# Nanobody design against an HTH cro/C1-type domain-containing protein

The target is an HTH cro/C1-type domain-containing protein from the Terrabacteria group.

Target sequence: MRKWLADLREEAGYSQQALADRIMISRSHLSSIEVGTRDPSVDTAKSISSALGFQWTLFFEDNGRISSRKTTA

Starting nanobody, numbered sequentially along the chain: QVQLQESGGGLVQPGGSLRLSCAASGFVSSIKVMRWYRQAPGEEREFVAFILLSSGLLNYADSVKGRFTISRDNGKNTLYLQMNSLKPEDTAVYFCVAQRRGYPDSWGQGTQVTVSS

Folding the sequences together gives this model.
Amino acid sequence: MRKWLADLREEAGYSQQALADRIMISRSHLSSIEVGTRDPSVDTAKSISSALGFQWTLFFEDNGRISSRKTTA
Amino acid sequence: QVQLQESGGGLVQPGGSLRLSCAASGFVSSIKVMRWYRQAPGEEREFVAFILLSSGLLNYADSVKGRFTISRDNGKNTLYLQMNSLKPEDTAVYFCVAQRRGYPDSWGQGTQVTVSS
């Protein structure tokens, strides 16, 4: 789950529907990205990050937090 | 209402380091996101760095990744930007920005950083 994304959307004052409308995707698409069951395309990541004020590559930097050892690799 | 004051800017040689500070006052408990932006003369403001205070999540512009580090001193309500390996293209006015739900972003007045041989 991308709780950080939901937090940023809420802090900017958007419902899921309002943000989805502004970036021209369905609310269910945005919900899937927030839940983490779907990765955004680069274009979608850029649209979201532009609306919320962060670097779009954050969506793809989950690996930066993986420096700690994983049990299953 | 939140007031932000940047400091720590100055003139430095290429390869040098500076640490910028941003002191927050007022309704600081409502701040959830803090950012650094910069603006060079004749250019648009550019995102530099970000911290989501609820989780400590950090994010950097690609142009500064590996050289700049954002951090926070909760005891002083102060945001820092450690800038290492400075380059002439880092020359800009640096702004601290606070985001609170339901309010316009709060901006500091900026601090000048000049990297020149």

All structures and binding outcomes here are computed predictions, and none has been measured.

## CDR1 and CDR2 side chains

Round 1 tests Arg35→Leu in CDR1, which is predicted to weaken binding. Arg35 hydrogen-bonds to the backbone of the target's Leu52 and Gly53 and rests against Gly53. Leucine's side chain cannot form such bonds, which may be why the variant has no reliable pose.

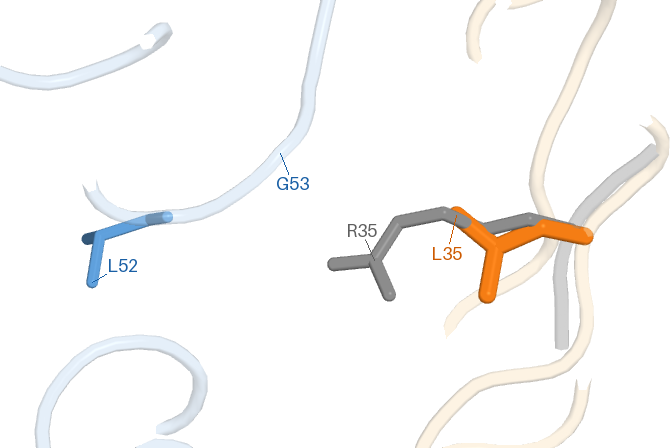
Arg35→Leu laid onto the earlier pose near target Leu52 and Gly53, with the old side chain gray, the new one orange and target residues blue. These views use one predicted model apiece and draw its polar contacts as dashes; the text goes by what most predictions agree on, which may be fewer bonds.

In round 2, Leu52→Tyr in CDR2 is predicted to bind more weakly. The binder's Leu52 lies against the target's Trp4. A large, rigid ring may not fit there, though the pose is too uncertain to tell.

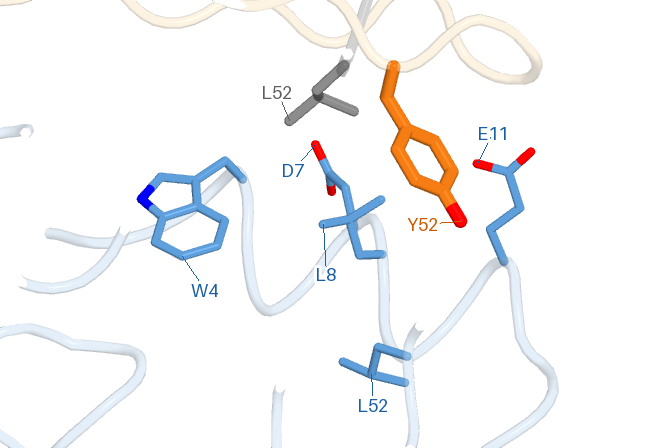
Leu52→Tyr with target Trp4, Asp7, Leu8, Glu11 and Leu52.

## CDR3 and CDR2 position 59

Round 3 makes Gln99→Gly in CDR3, and the design is predicted to bind far more tightly. Gln99 only grazes the target's Leu8, Glu11 and Ala12, and glycine just brushes Glu11. The larger changes are elsewhere: Arg35 gains a salt bridge to Glu11, Val33 settles against Glu11, and the binder's Asp62 gains a backbone hydrogen bond to target Gln55. Meanwhile, Lys32 and Arg101 give up contacts with the target's Glu10 and Glu11 region. Removing the side chain probably makes room for Glu11 to meet Arg35. This variant becomes the current lead.

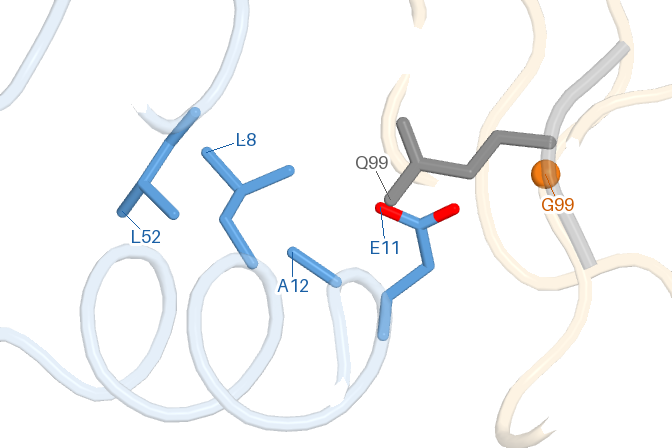
Gln99→Gly with target Leu8, Glu11, Ala12 and Leu52.

Asn59→Val, in round 4, is computed to be strongly unfavorable. This CDR2 asparagine hydrogen-bonds to the backbone of target Gln55 and lies against Gln55 and the target's Leu58. Valine lacks the amide, a likely reason that no dependable pose emerges.

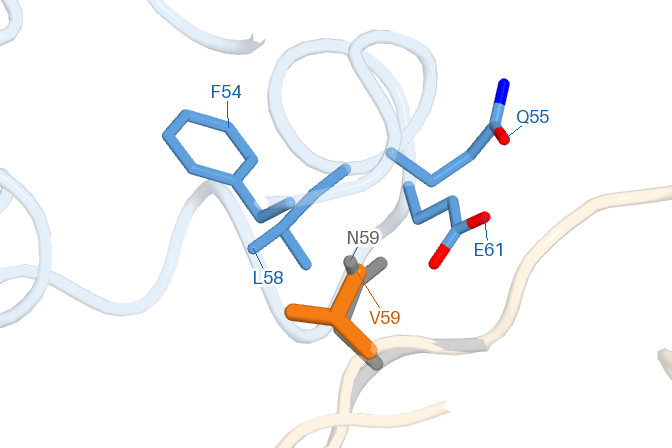
Asn59→Val laid onto the earlier pose, with target Phe54, Gln55, Leu58 and Glu61.

Round 5 tries Gly99→Asn, which is predicted to diminish binding sharply. Asparagine makes only glancing contact with target Glu11. Lys32 and the Arg101 backbone return to Glu11, while the Arg35 salt bridge and the Asp62 bond disappear. The interface resembles the starting one, suggesting that a side chain here obstructs the better arrangement.

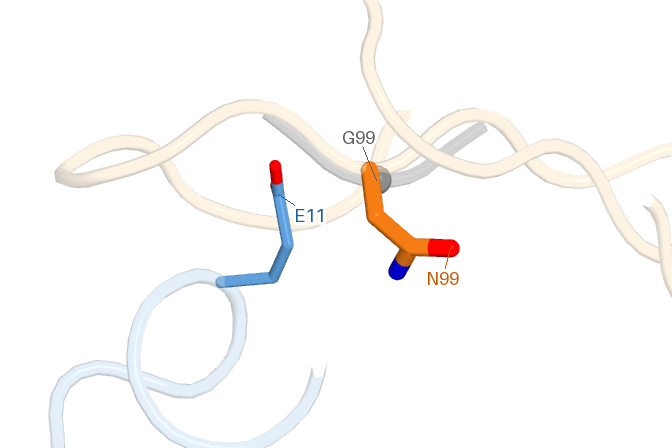
Gly99→Asn with target Glu11.

With Gly102→Pro in round 6, the nanobody is predicted to bind much worse. Neither residue at this CDR3 position steadily touches the target. Arg101 gains contact with target Glu11 and Asp62 loses its bond, which hardly explains so large a change. Proline may restrict the shape of the loop.

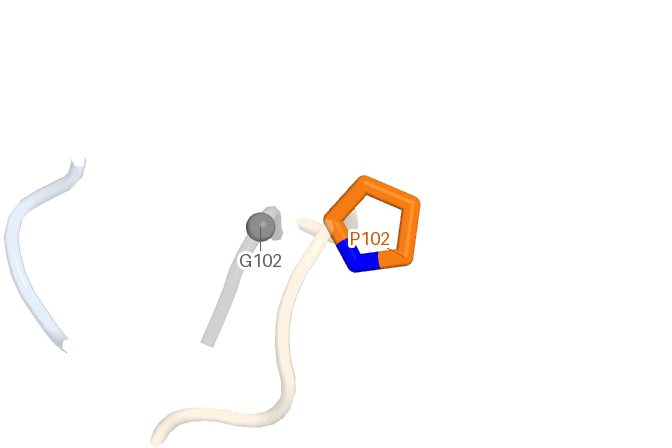
Gly102→Pro, with no target residue close enough to draw.

## Around the target's Leu8 and Leu58

Round 7 introduces Phe50→Tyr in CDR2, predicted to weaken binding greatly. Phe50 sits against the target's hydrophobic Leu8 and Phe54. The added hydroxyl may be crowded or left without a polar partner, but the variant cannot be placed with confidence.

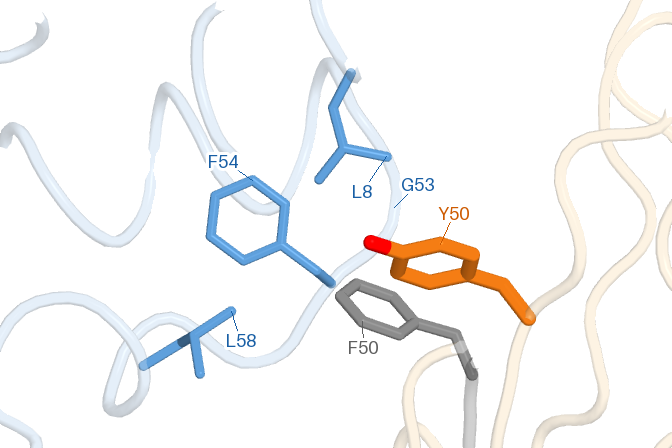
Phe50→Tyr with target Leu8, Gly53, Phe54 and Leu58.

In round 8, the binder's Leu58→Ser is computed to be unfavorable. This CDR2 leucine only skims the target's Leu58 and Asn63, and serine skims just the former. Hydrogen bonds from binder Ser54 to target Asp7 and from Asp62 to Gln55 are lost, so the effect may be indirect, through the shape of CDR2.

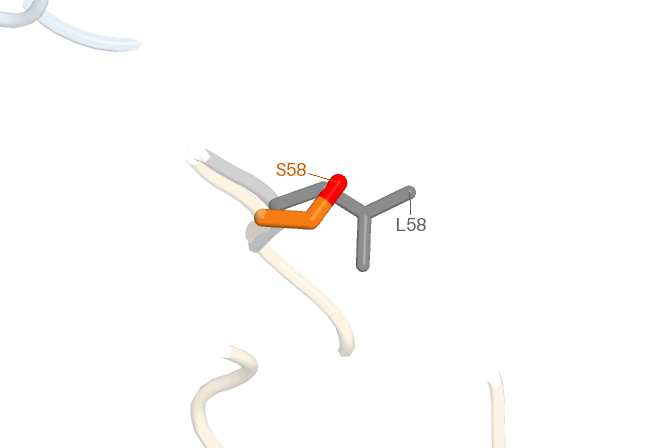
Leu58→Ser, with no target residue near enough to show.

Val33→Ile in CDR1, round 9, is predicted to bind worse. Valine touches both Leu8 and Glu11 of the target. Isoleucine keeps only Glu11, and Ser54 again loses its bond to Asp7. The extra carbon appears to disturb a close fit.

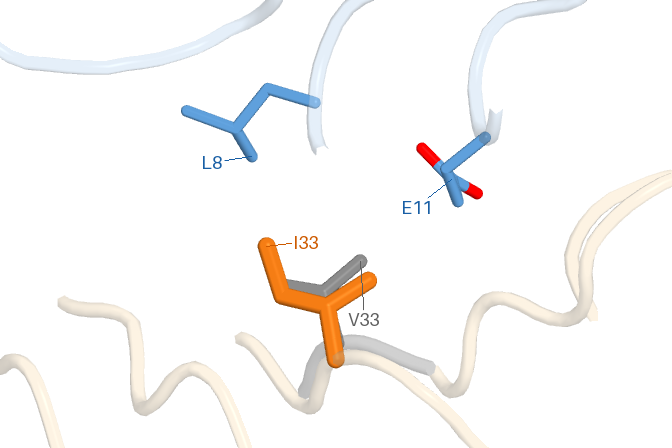
Val33→Ile with target Leu8 and Glu11.

## Contacts along the target's backbone

Round 10 tests Asn59→Tyr, and the design is predicted to bind far more weakly, with no trustworthy pose. Tyrosine can form hydrogen bonds, but its hydroxyl sits much farther out than asparagine's amide and probably cannot replace the link to the target's Gln55 backbone.

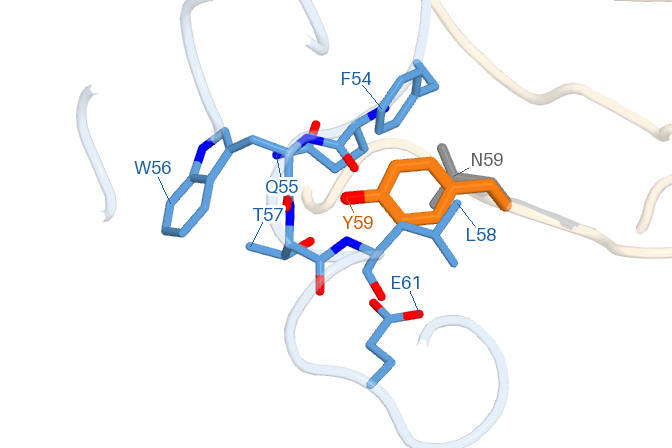
Asn59→Tyr laid onto the earlier pose, with target Phe54, Gln55, Trp56, Thr57, Leu58 and Glu61.

For round 11, Arg35→Tyr is predicted to diminish binding severely. In the current lead, Arg35 both pairs with target Glu11 and bonds to the backbone of target Leu52 and Gly53. The variant's placement is uncertain, but tyrosine, like leucine, lacks the charge and multiple hydrogen-bond donors that this role seems to need.

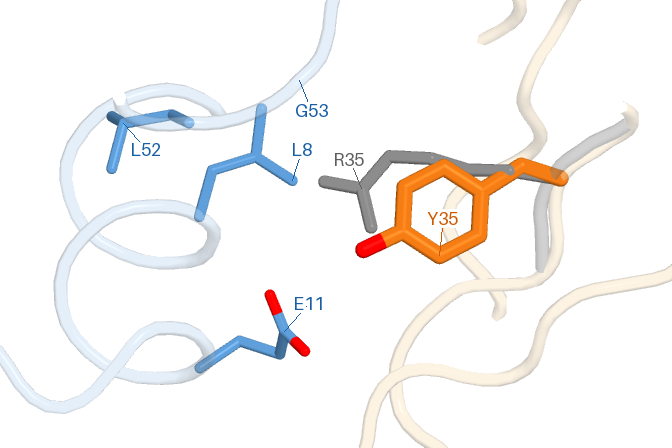
Arg35→Tyr laid onto the earlier pose, with target Leu8, Glu11, Leu52 and Gly53.

## The CDR3 loop and CDR2 side chains

Round 12 makes Gly102→Ala, which is predicted to leave binding about the same. Alanine, like glycine, has no steady contact with the target. Tolerance of a methyl group suggests that proline's problem is its ring. The current lead keeps glycine.

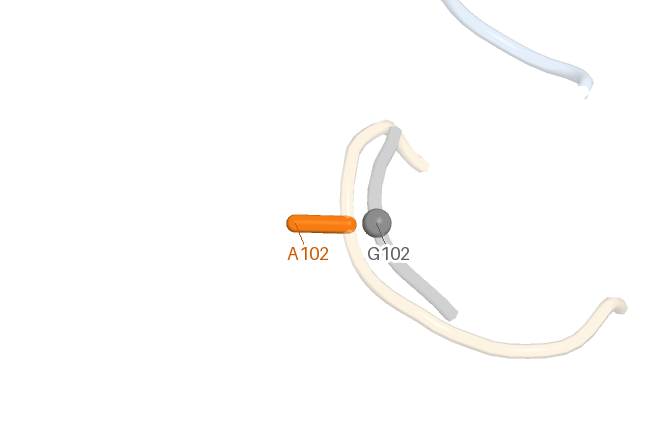
Gly102→Ala, with no target residue within drawing distance.

Leu52→Ile, in round 13, is computed to be highly unfavorable. The binder's leucine contacts target Trp4 and Asp7, whereas isoleucine contacts Trp4 and Leu8. Ser54 loses its bond to Asp7, and Arg101 gains contact with target Glu10. Since the two isomers are equal in size, shape is the likely issue.

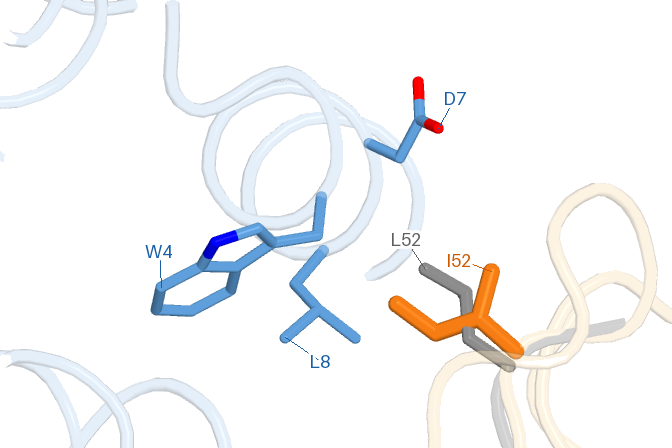
Leu52→Ile with target Trp4, Asp7 and Leu8.

In round 14, Asn59→Arg is predicted to bind much more weakly. Asparagine's bond to the target's Gln55 backbone is replaced by no interaction that can be modelled reliably. Arginine has hydrogen-bond donors, but is probably too long. Together with valine and tyrosine, it suggests that this site needs both polarity and short reach.

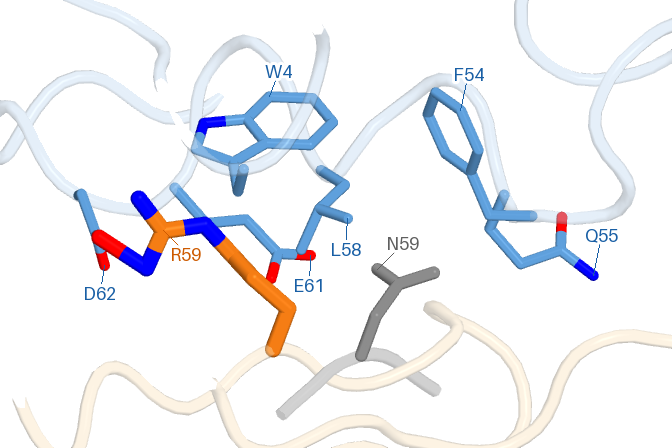
Asn59→Arg with target Trp4, Phe54, Gln55, Leu58, Glu61 and Asp62.

## Around the target's Glu11, Asp7 and Phe54

Round 15 tries Asp105→Arg in CDR3, which is predicted to strengthen binding. Asp105 holds a negative charge close to the target's Glu11. Arginine forms a salt bridge there and hydrogen-bonds to the backbone of target Leu52, while Arg101 gains contact with Glu10. Turning repulsion into attraction plausibly explains the gain, and the edit joins Gly99 in the current lead.

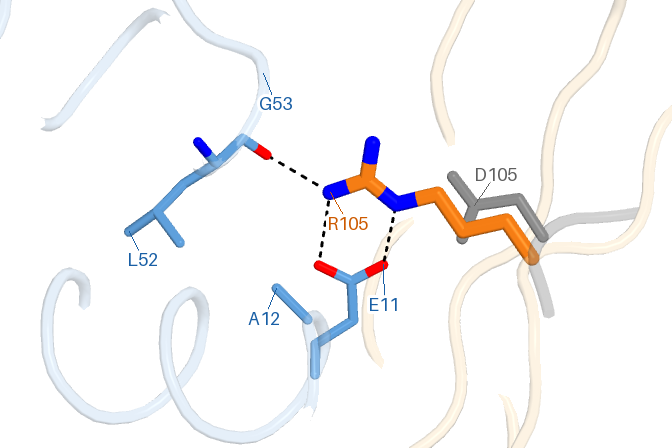
Asp105→Arg with target Glu11, Ala12, Leu52 and Gly53.

With Ser54→Gln in CDR2, round 16, predicted binding is essentially unchanged. Serine's hydrogen bond to target Asp7 goes, and glutamine finds no steady partner. The binder's Val33, Phe47 and Leu52 also lose contact with Leu8, Gln55 and Asp7, respectively. The serine bond thus seems dispensable, and its loss alone is unlikely to explain rounds 8, 9 and 13. The current lead retains Ser54.

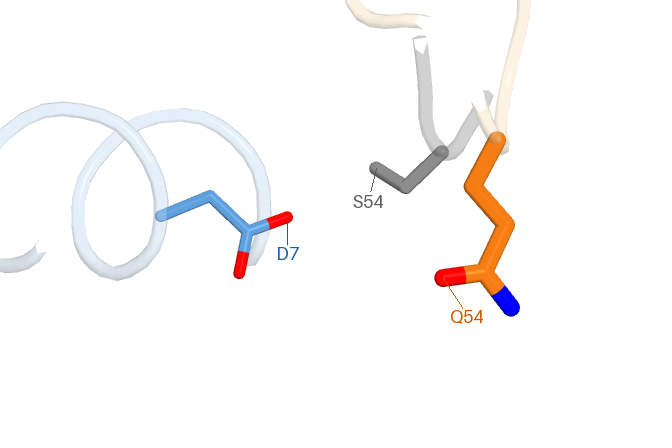
Ser54→Gln with target Asp7.

Round 17 introduces Gly99→Ile, predicted to weaken binding drastically. Glycine scarcely reaches target Glu11, and with isoleucine the pose becomes unreliable. Polar and nonpolar side chains have both fared worse than glycine here, which points to a need for space or backbone flexibility.

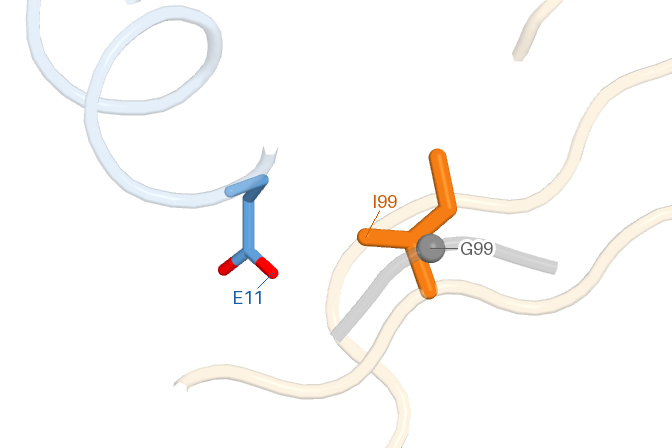
Gly99→Ile with target Glu11.

Phe50→Met, in round 18, is predicted to boost binding. Phenylalanine in the current lead contacts the target's Leu8, Phe54 and Leu58. Methionine keeps the first two, and Asp62 loses its bond to Gln55, so the contacts do not explain the gain. A flexible nonpolar chain may fit this patch more easily than either aromatic ring. Met50 is carried forward.

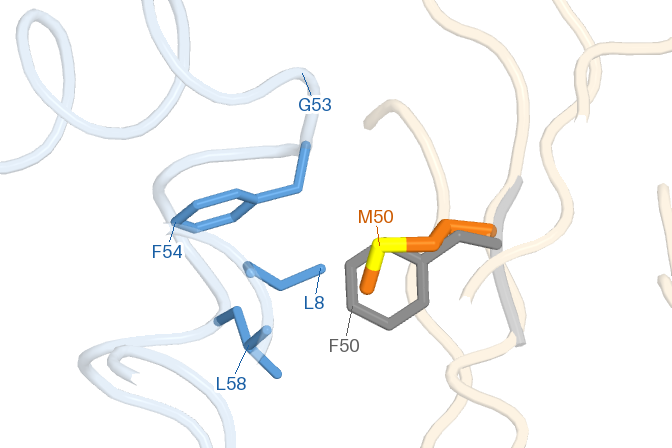
Phe50→Met with target Leu8, Gly53, Phe54 and Leu58.

Round 19 tests Arg105→Asp, and the variant is predicted to bind worse. The salt bridge to target Glu11 and the bond to the target's Leu52 backbone give way to two neighboring negative charges. Arg35 gains contact with Gly53, apparently too little to compensate. Arginine's advantage therefore holds alongside Met50, and Arg105 stays.

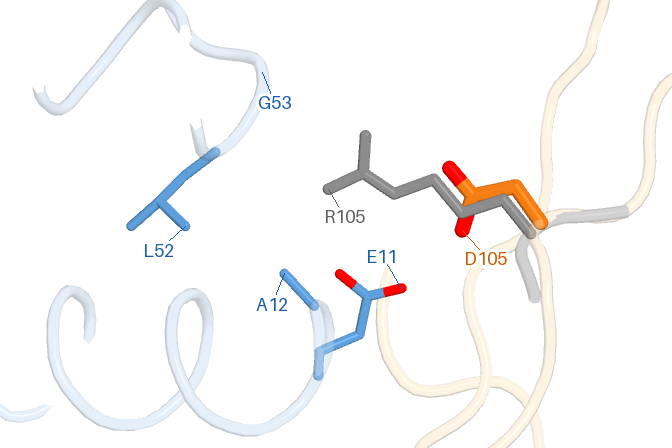
Arg105→Asp with target Glu11, Ala12, Leu52 and Gly53.

## The complete interface

The best design is that of round 18, carrying Phe50→Met + Gln99→Gly + Asp105→Arg. It has a confidently modelled interface and is predicted to bind far more tightly than the starting nanobody.

Final sequence: QVQLQESGGGLVQPGGSLRLSCAASGFVSSIKVMRWYRQAPGEEREFVAMILLSSGLLNYADSVKGRFTISRDNGKNTLYLQMNSLKPEDTAVYFCVAGRRGYPRSWGQGTQVTVSS

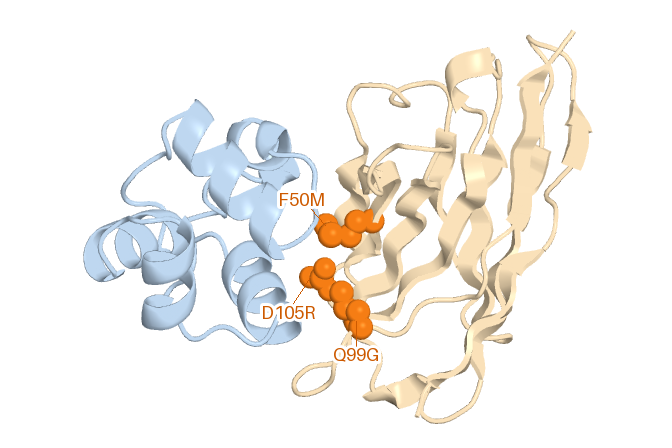
The final complex, with the target pale blue, the binder pale orange and side chains that differ from the start as orange spheres.

## What the target wants from a binder

The predictions favor positive charge around the target's Glu11. Binder Arg35 and Arg105 both pair with it and also hydrogen-bond to the target's backbone at Leu52, with Arg35 reaching Gly53 too. Glycine at binder position 99 appears to leave room for this network.

Against the target's Trp4, Leu8 and Phe54, they favor nonpolar side chains of particular shapes: the binder's Val33, Met50 and Leu52. At the target's Gln55 backbone they favor the short amide of Asn59, with leucine preferred to serine next door at 58. The binder's Phe47, Leu57, Lys65 and Arg101 also make contacts, including a salt bridge from Lys65 to target Glu61, but are untested.

Binder position 54 tolerates glutamine and 102 tolerates alanine. The predictions argue against a negative charge at 105, the side chains tried at 99, proline at 102, tyrosine at 50 or 52, isoleucine at 33 or 52, and every replacement tried for Arg35 or Asn59.